# Mutating a minibinder against a MarR family regulator

## The starting design

The starting design was a helical minibinder of 89 residues, modelled against a MarR family DNA-binding transcriptional regulator from Bradyrhizobium erythrophlei. All structures and binding outcomes described here came from computational prediction, not from experiment.

Target sequence: MTNLSPHQKTLMTAERQAVAQALFLALEPFVKESPTITLGNFMTFLRVASAEGKGVTEYADAAGVYKTVMTRHLLDLGDRDRHGEDGLGFIQQVRDRKDMRINRAWITHKGASFLDSAYKALSLLLRA

Starting binder sequence: SIEKLKEILKEIAENVKKGIPDKELNKEAKKLMQEIAEELDDDDYMIASKIVNFLDEEIEDEDGFMDEEDIKYLVSLIDKLIKILERLQ

The two are predicted to dock like this:
């Protein structure tokens, strides 16, 4: 059995395959936790993880989305979805002690634990 | 003051149970919580922060009612804060 098709050559190098597998293993726990998680939700989680303690306006500006979109992302990632199910629990929003009008996002222990799983997957597959 | 905040929190709890939130009362509670925020340790402050989050979501969701689980949880947070405030006196 030769190649599958003489007109179809694979574009996958060993390096491209390794990246795909690393990303799959890093992201799979998040998808299993929330099969409907969107890439937008996940990117917002990573924004909070990369720079904690900002408000919704700051995260929305950085992401290039409307404040209402970012508000929804932060709620979905937190514990505020009460209509029969909790949110994902990856972040929590805590009011600024000096100005309670400002709500700031922080990573939870659960969010940190999921990042640890992603770190292991990336480290094991991309190490060389 | 602490006494006024306790009275307002009790009224908010009753209003939430009846499904008749009072936006002005919620705003006054938030103002008083801000005034005492520095007197709370980190764990106690988290309870106050969660209450403010609930009150802001209730206000902004004009057609939404808190379901029974949310009401129970908010009332439990309010009861905890009232006990914390009693310790501060």
């Amino acid at each position: 059995m030769t190649n599958l098709s003489p007109h179809q050559k694979t574009l996958m190098t060993a390096e491209r395959q390794a990246v795909a597998q690393a990303l799959f293993l890093a992201l799979e726990p998040f998808v299993k936790e929330s099969p409907t998680i969107t890439l937008g939700n996940f990117m917002t989680f990573l924004r909070v993880a990369s720079a904690e303690g900002k408000g919704v306006t700051e995260y929305a500006d950085a992401a290039g989305v409307y404040k209402t979109v970012m508000t929804r992302h932060l709620l979905d990632l937190g514990d505020r979805d009460r209509h029969g199910e909790d949110g994902l629990g990856f972040i929590q929003q805590v009011r600024d002690r000096k100005d309670m009008r400002i709500n700031r996002a922080w990573i939870t222990h659960k969010g940190a634990s999921f990042l640890d799983s992603a770190y292991k997957a990336l480290s094991l597959l991309l190490r060389a | 003051s602490i006494e006024k905040l306790k009275e307002i929190l009790k009224e908010i709890a009753e209003n939430v149970k009846k499904g008749i939130p009072d936006k002005e009362l919620n705003k006054e509670a938030k103002k008083l919580m801000q005034e005492i925020a520095e007197e709370l340790d980190d764990d106690d402050y988290m309870i106050a922060s969660k209450i403010v989050n609930f009150l802001d979501e209730e206000i902004e969701d004009e057609d939404g009612f808190m379901d029974e689980e949310d009401i129970k949880y908010l009332v439990s947070l309010i009861d905890k804060l009232i006990k914390i405030l009693e310790r501060l006196q």

The binder's second and third helices lay against a strand and loop of the target bearing Arg95, Arg97 and Met100. Binder Gln34 hydrogen-bonded to the loop's backbone, Tyr45 lay across all three residues, and Asp42 paired with Arg97. On the binder's fourth helix, Asp70 and Tyr73 met target Arg82. Each variant was compared with the parent sequence, the best design up to that point.

## p.Gln34Asn, p.Asp42Glu and p.Val52Tyr

Together, p.Gln34Asn, p.Asp42Glu and p.Val52Tyr ranked far worse and were discarded. No reliable binding mode emerged. The original residues had all engaged the target's Arg95 to Met100 stretch, and the combination left the responsible mutation unclear.

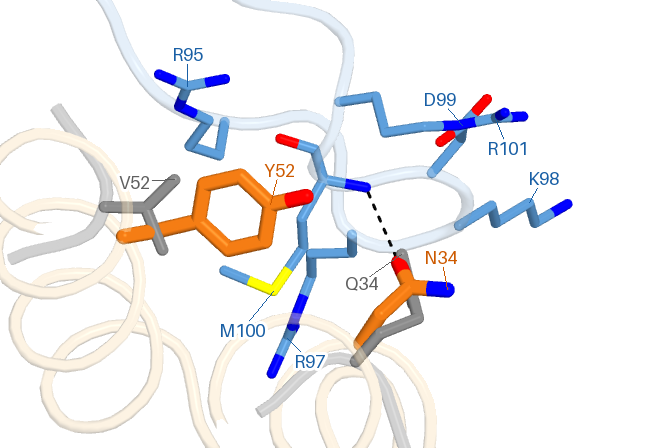
Binder p.Gln34Asn and p.Val52Tyr near target Arg95, Arg97 and Met100, with old side chains gray, new ones orange and target residues blue. Dashes in these pictures mark polar contacts in a single prediction; only those that persist from model to model count as bonds in the text.

## p.Gln34Glu and p.Phe54Tyr

The pair p.Gln34Glu and p.Phe54Tyr was strongly disfavored by the calculation and dropped. Its placement was uncertain. Glutamate lacks the amide hydrogens that binder Gln34 could donate to the target backbone, a possible cause, although binder Phe54 beside target Arg82 had changed too.

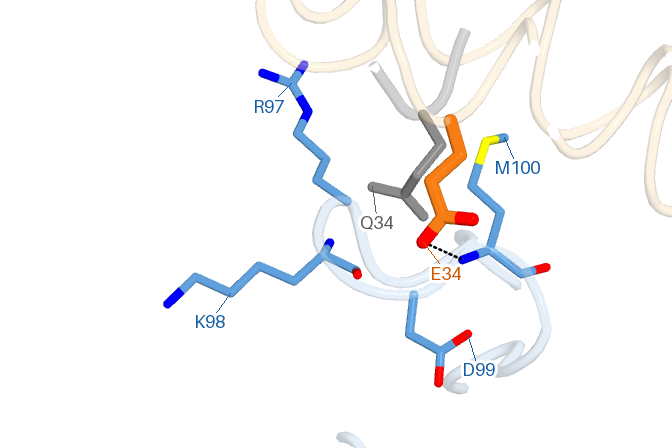
Binder p.Gln34Glu beside target Arg97 and Met100.

## p.Tyr45Phe, p.Gly64Glu and p.Asp70Glu

Combining p.Tyr45Phe, p.Gly64Glu and p.Asp70Glu was predicted to stabilize the complex, and all three entered the parent sequence. Binder Phe45 gave up tyrosine's hydrogen bonds to the target backbone but still covered Arg95, Arg97 and Met100. Binder Glu64, in a loop, gained a salt bridge to target Arg72, while the longer Glu70 reached both Arg72 and Arg82. Acids plausibly suited this basic surface, though no mutation could be credited individually.

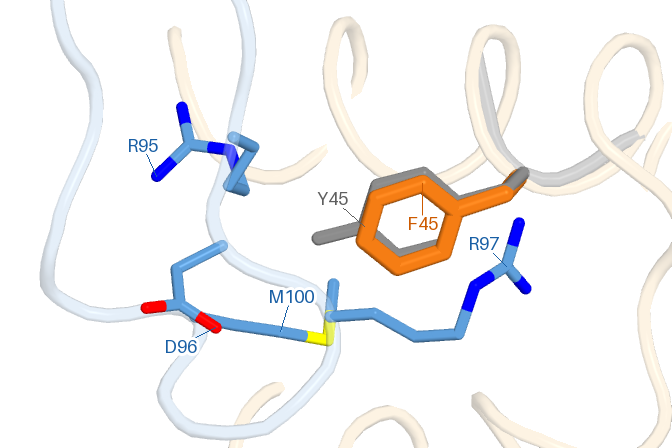
Binder p.Tyr45Phe with target Arg95, Arg97 and Met100, the old binder overlaid on the new pose.

## p.Lys30Asp and p.Glu70Asp

With p.Lys30Asp and p.Glu70Asp, the design ranked much worse and was rejected. It had no dependable pose. Shortening binder Glu70 may have put target Arg72 out of reach, but the starting design had docked with aspartate there. The charge reversal at binder Lys30, which had no steady target contact, may therefore have mattered.

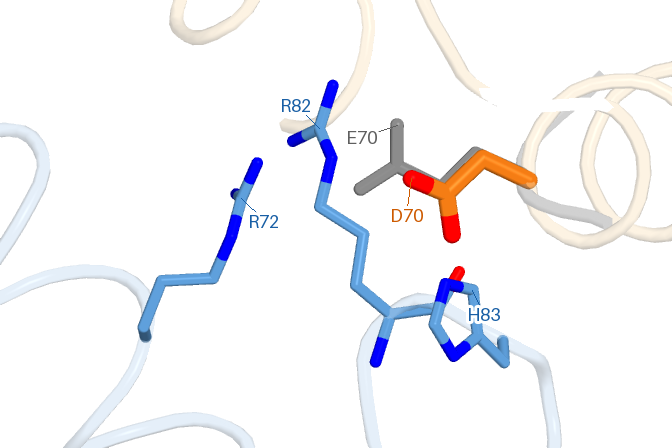
Binder p.Glu70Asp, superposed on the earlier pose, with target Arg72, Arg82 and His83.

## p.Gln34Lys, p.Asp42Leu and p.Ser49Ala

The mutations p.Gln34Lys, p.Asp42Leu and p.Ser49Ala were expected to reduce affinity sharply and were not kept. The model could not place the binder with confidence. Lysine brought positive charge toward a basic target loop, leucine removed the acid paired with target Arg97, and alanine removed a hydroxyl bonded to target Arg95. Any of these could have contributed.

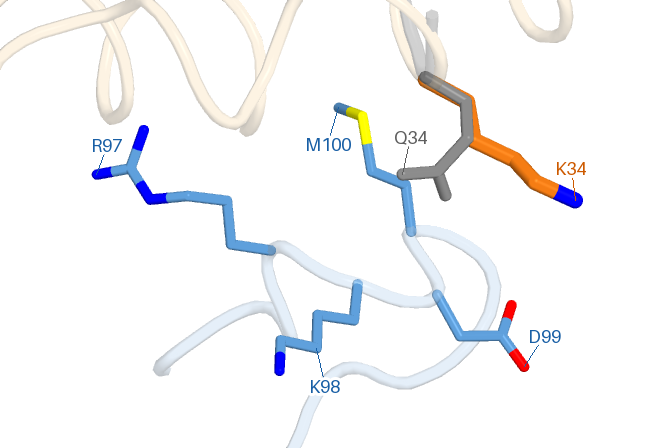
Binder p.Gln34Lys, superposed on the earlier pose, near target Arg97, Lys98 and Met100.

## p.Glu69Arg and p.Tyr73Arg

Introducing p.Glu69Arg and p.Tyr73Arg in helix 4 was heavily disfavored, so the parent sequence stood. No convincing complex formed. Both original residues had rested against target His83, and Tyr73 also against Gly84. Adding arginines near target Arg82 may have caused repulsion, or the tyrosine ring may have been missed.

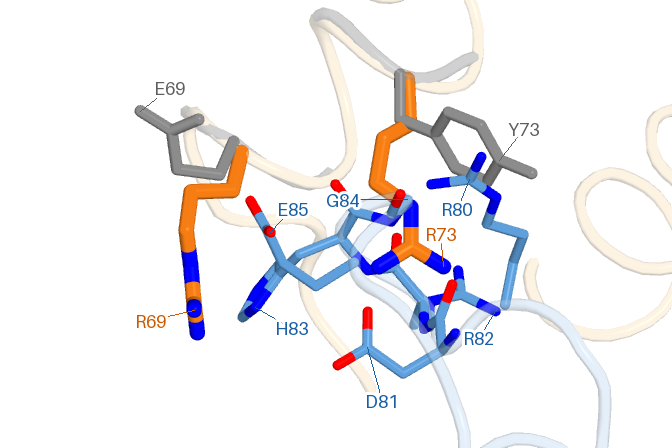
Binder p.Tyr73Arg and p.Glu69Arg, superposed on the earlier pose, near target Arg82, His83 and Gly84.

## p.Gln34Glu and p.Asn53Leu

The variant carrying p.Gln34Glu and p.Asn53Leu was predicted to bind far more weakly and was set aside. Its position was unresolved. Besides altering binder Gln34, it replaced the helix 3 amide that hydrogen-bonded to target Arg95 and Asn103 with a side chain incapable of such bonds.

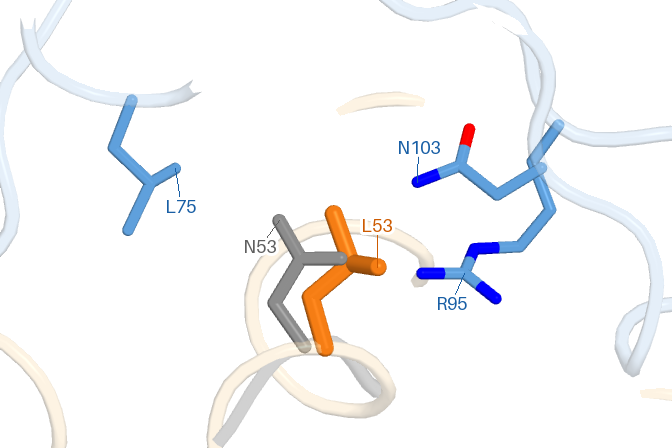
Binder p.Asn53Leu, superposed on the earlier pose, with target Leu75, Arg95 and Asn103.

## p.Val52Tyr

Alone, p.Val52Tyr was expected to enhance affinity, and it joined the parent sequence. On helix 3, valine had touched only target Arg95, whereas tyrosine also reached Met100. A broad ring can lie against both arginine and methionine, which probably explained the gain. Tyr52 was thus unlikely to have caused the first variant's poor ranking by itself.

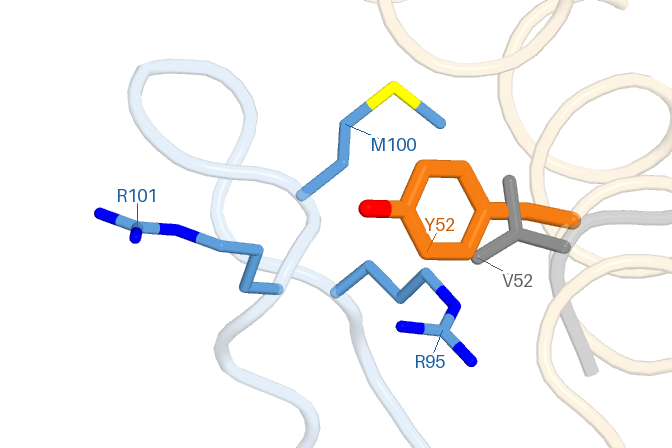
Binder p.Val52Tyr with target Arg95, Met100 and Arg101.

## p.Gln34Asn

Alone, p.Gln34Asn was predicted to destabilize the complex severely and was discarded. Binder Gln34 had hydrogen-bonded to the backbone of target Arg97 and Met100 and leaned against Met100. Asparagine merely grazed Arg101, and the binder shifted. The same amide on a side chain one carbon shorter apparently could not hold the loop. With the earlier glutamate and lysine variants, this suggested that both length and chemistry mattered.

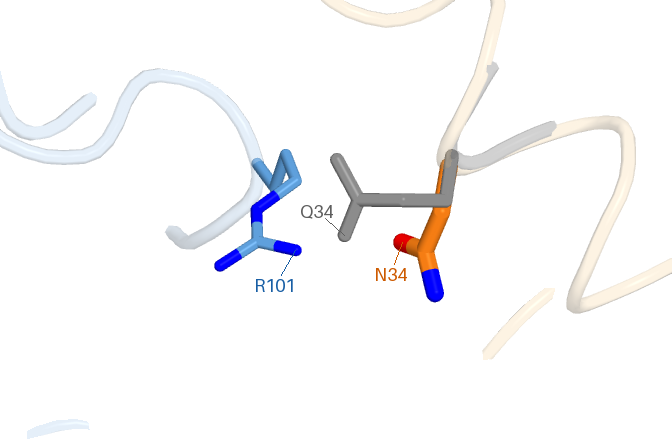
Binder p.Gln34Asn near target Arg101, the old binder overlaid on the new pose.

## p.Leu40Asp, p.Phe45Gln and p.Lys50Tyr

The set p.Leu40Asp, p.Phe45Gln and p.Lys50Tyr ranked far below the parent sequence and was abandoned. No trustworthy pose was found. It removed the binder ring covering target Arg95, Arg97 and Met100, eliminated the lysine paired with target Asp79, and altered a loop residue whose backbone bonded to Arg97. These effects could not be separated.

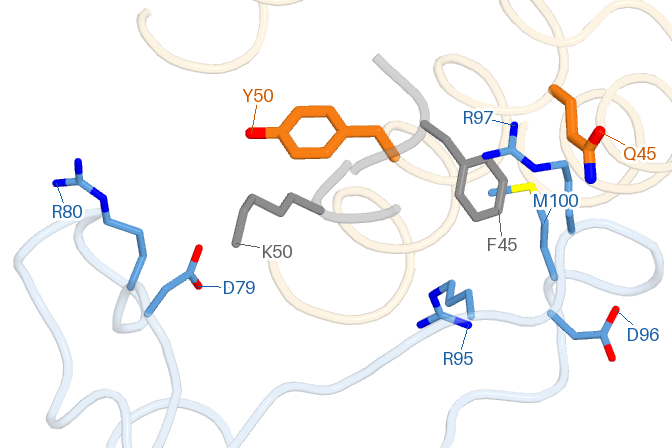
Binder p.Phe45Gln and p.Lys50Tyr, superposed on the earlier pose, with target Asp79, Arg95, Arg97 and Met100.

## p.Phe45Met and p.Tyr73Phe

Pairing p.Phe45Met with p.Tyr73Phe was predicted to weaken binding greatly, and neither was retained. Binder Met45 touched target Val94, Arg95 and Arg97 but lost Met100. Binder Phe73 no longer held target His83 or Gly84, and binder Asp67 and Glu69 also lost His83. Although chemically conservative, the mutations seemed to disturb both target loops.

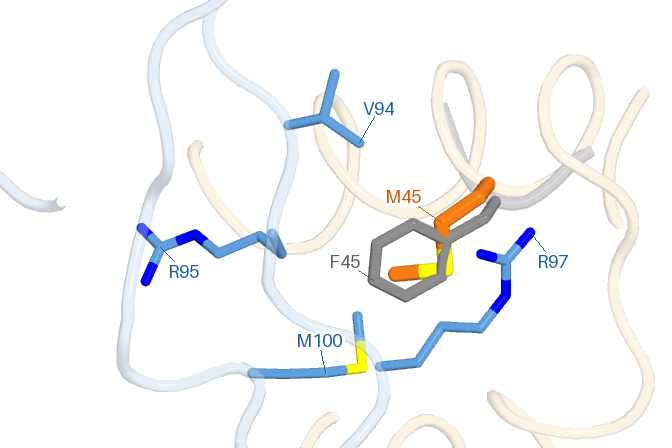
Binder p.Phe45Met with target Val94, Arg95, Arg97 and Met100, the old binder overlaid on the new pose.

## p.Asp42Glu and p.Glu57Leu

The calculation was run on p.Asp42Glu with p.Glu57Leu and favored the pair, which passed into the parent sequence. Binder Glu42 preserved the salt bridge to target Arg97. Glu57 had scarcely reached target Arg82, whereas Leu57 settled against Thr68 and Thr71 on a target helix. Binder Asn53 also gained contact with target Leu75, and Glu58 paired with target Lys67. Added nonpolar contact was a plausible, though unisolated, explanation.

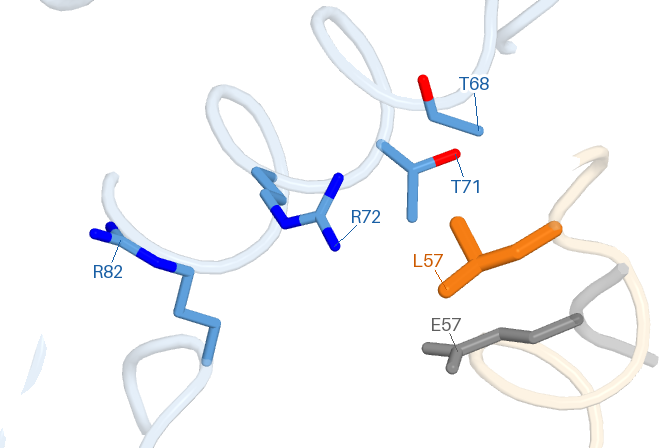
Binder p.Glu57Leu with target Thr68, Thr71, Arg72 and Arg82.

## p.Asp41Asn, p.Tyr52His and p.Glu69Arg

The combination of p.Asp41Asn, p.Tyr52His and p.Glu69Arg ranked about the same and was not adopted. Binder residue 41 stayed at the fringe of target Arg97. His52 lost target Arg101 but kept Arg95 and Met100, adding a hydrogen bond to Arg95. Binder Arg69 hydrogen-bonded to target His83, and its tolerance here cast suspicion on p.Tyr73Arg in the earlier double-arginine variant.

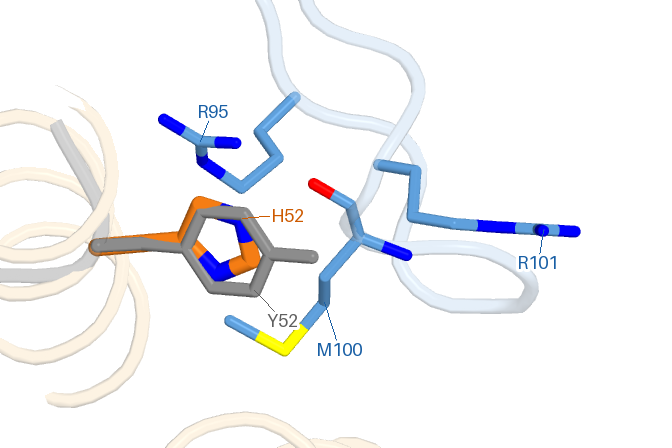
Binder p.Tyr52His with target Arg95, Met100 and Arg101.

## p.Lys50Leu

The single mutation p.Lys50Leu left predicted affinity essentially unchanged, and lysine was retained. Leucine gave up the salt bridge from helix 3 to target Asp79 and made no lasting contact in return. That bridge evidently contributed little, perhaps because water competes well for exposed charges.

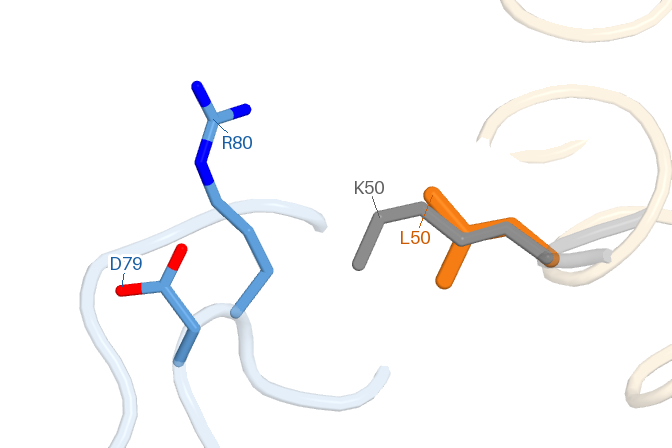
Binder p.Lys50Leu near target Asp79 and Arg80.

## p.Glu60Trp and p.Asp67Val

With p.Glu60Trp and p.Asp67Val, the binder was predicted to bind more weakly, and both were dropped. Trp60 gained contact with target Thr68 and Arg72, where glutamate had made no steady contact. In the binder's loop, however, Val67 lost aspartate's hydrogen bond to target His83, and binder Glu70 also slipped off that histidine. Those losses may have outweighed the added bulk.

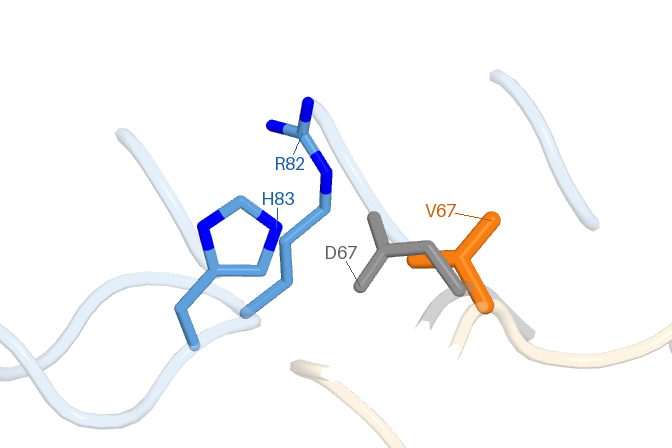
Binder p.Asp67Val near target Arg82 and His83.

## p.Glu58Leu and p.Glu69Gly

The variant with p.Glu58Leu and p.Glu69Gly ranked better and became the parent sequence. Leu58 lost the salt bridge to target Lys67, and Gly69 only brushed target His83. Elsewhere, binder Phe54 met target Arg82, Glu60 leaned against Lys67, and Leu57 exchanged Thr71 for Arg72. The mutated residues' own contacts did not explain the gain, which may have reflected a resettling of the interface.

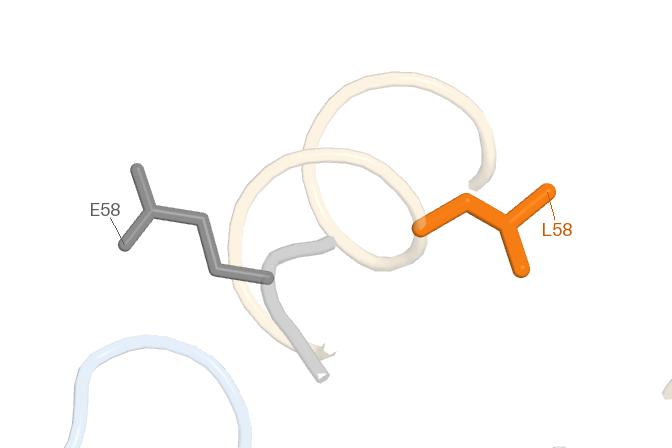
Binder p.Glu58Leu, the old binder overlaid on the new pose, with no target residue near enough to draw.

## p.Glu60Leu and p.Asp67Gly

Together, p.Glu60Leu and p.Asp67Gly were expected to reduce affinity substantially and were rejected. Binder Leu60 kept target Thr68 but lost the salt bridge to target Lys67. Binder Gly67 lost target His83, and Ser49 lost its hydrogen bonds to target Arg95. New contacts elsewhere apparently did not compensate. As before, positions 60 and 67 had changed together, so either could have been responsible.

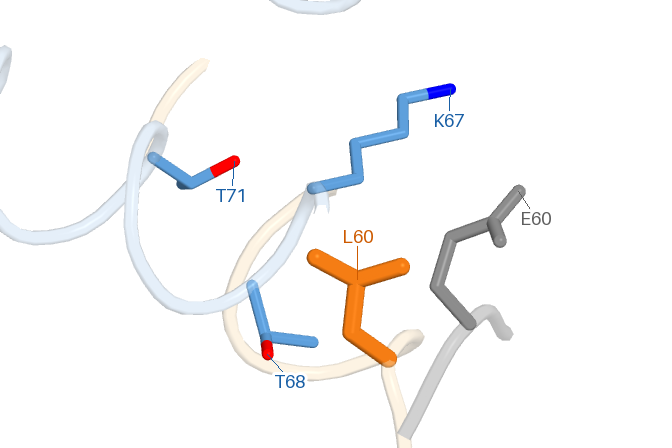
Binder p.Glu60Leu with target Lys67, Thr68 and Thr71.

## p.Phe54Tyr and p.Glu60Asp

The mutations p.Phe54Tyr and p.Glu60Asp made little difference to the ranking and were not carried forward. Binder Tyr54 added contact with target Leu75 and a hydrogen bond to the Arg82 backbone, while binder Tyr73 lost Arg82. Asp60 kept the salt bridge to target Lys67 but lay less closely against that helix. Gains and losses may have cancelled.

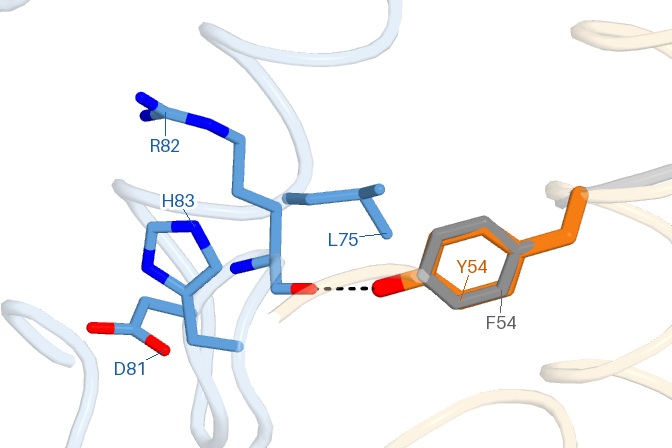
Binder p.Phe54Tyr with target Leu75, Arg82 and His83.

## p.Ser49Glu and p.Gly69Tyr

Introducing p.Ser49Glu and p.Gly69Tyr was predicted to destabilize the complex, leaving the parent sequence in place. Despite its charge, binder Glu49 formed no salt bridge with target Arg95, bonding instead to its backbone. Tyr69 rested on target His83, but binder Met33, Phe45 and Tyr52 lost target Met100, Arg95 and Arg101, respectively. The larger glutamate may have crowded the center of the interface.

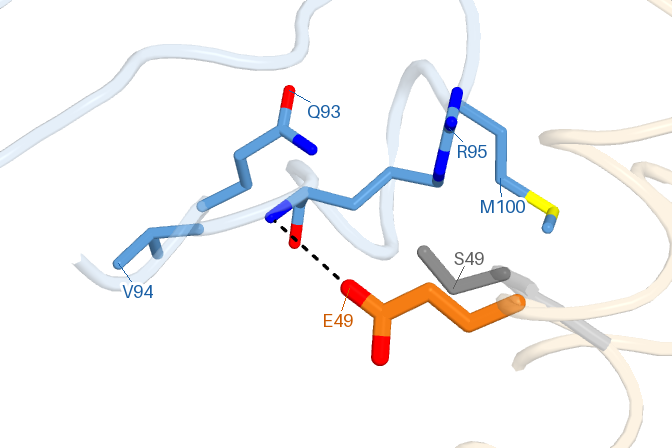
Binder p.Ser49Glu with target Gln93, Val94, Arg95 and Met100.

## The final design

The best design carried p.Asp42Glu, p.Tyr45Phe, p.Val52Tyr, p.Glu57Leu, p.Glu58Leu, p.Gly64Glu, p.Glu69Gly and p.Asp70Glu. It ranked far better than the start, and its interface was predicted with confidence.

Final binder sequence: SIEKLKEILKEIAENVKKGIPDKELNKEAKKLMQEIAEELDEDDFMIASKIYNFLDLLIEDEDEFMDEGEIKYLVSLIDKLIKILERLQ

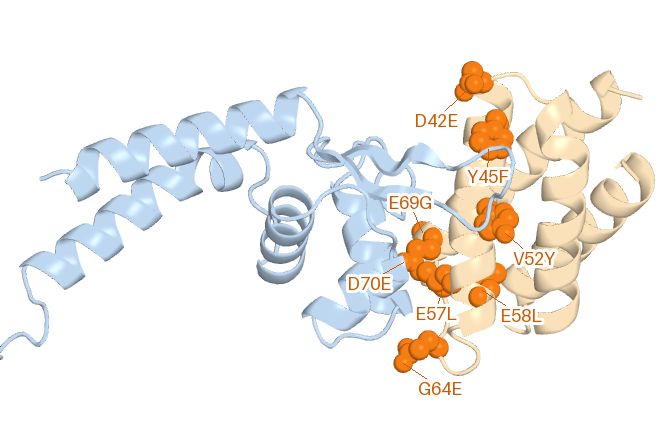
The final complex, with the target pale blue, the binder pale orange and side chains that differ from the start as orange spheres.

## What this target wants from a binder

The predictions favored a close fit around target Arg95, Arg97 and Met100. Single mutations gave the clearest evidence: glutamine at binder position 34, long enough to bond to the loop backbone, and tyrosine over valine at 52. Combined mutations supported an aromatic ring at 45, a small serine at 49, asparagine at 53 and an acid at 42.

Around target Arg72, Arg82 and His83, the favored designs had binder Asp67, Glu70 and Tyr73, with either phenylalanine or tyrosine at 54. Along the target helix bearing Lys67 and Thr68, they had leucine at 57 and an acid at 60. These preferences were less certain because none was isolated.

The calculations argued against replacing Gln34 and, more tentatively, against removing the ring at 45, enlarging Ser49, changing Tyr73, or stripping the acids from both 60 and 67. Salt bridges from binder positions 50 and 58 appeared dispensable, and extra bulk was not favored when existing hydrogen bonds and packing were lost with it.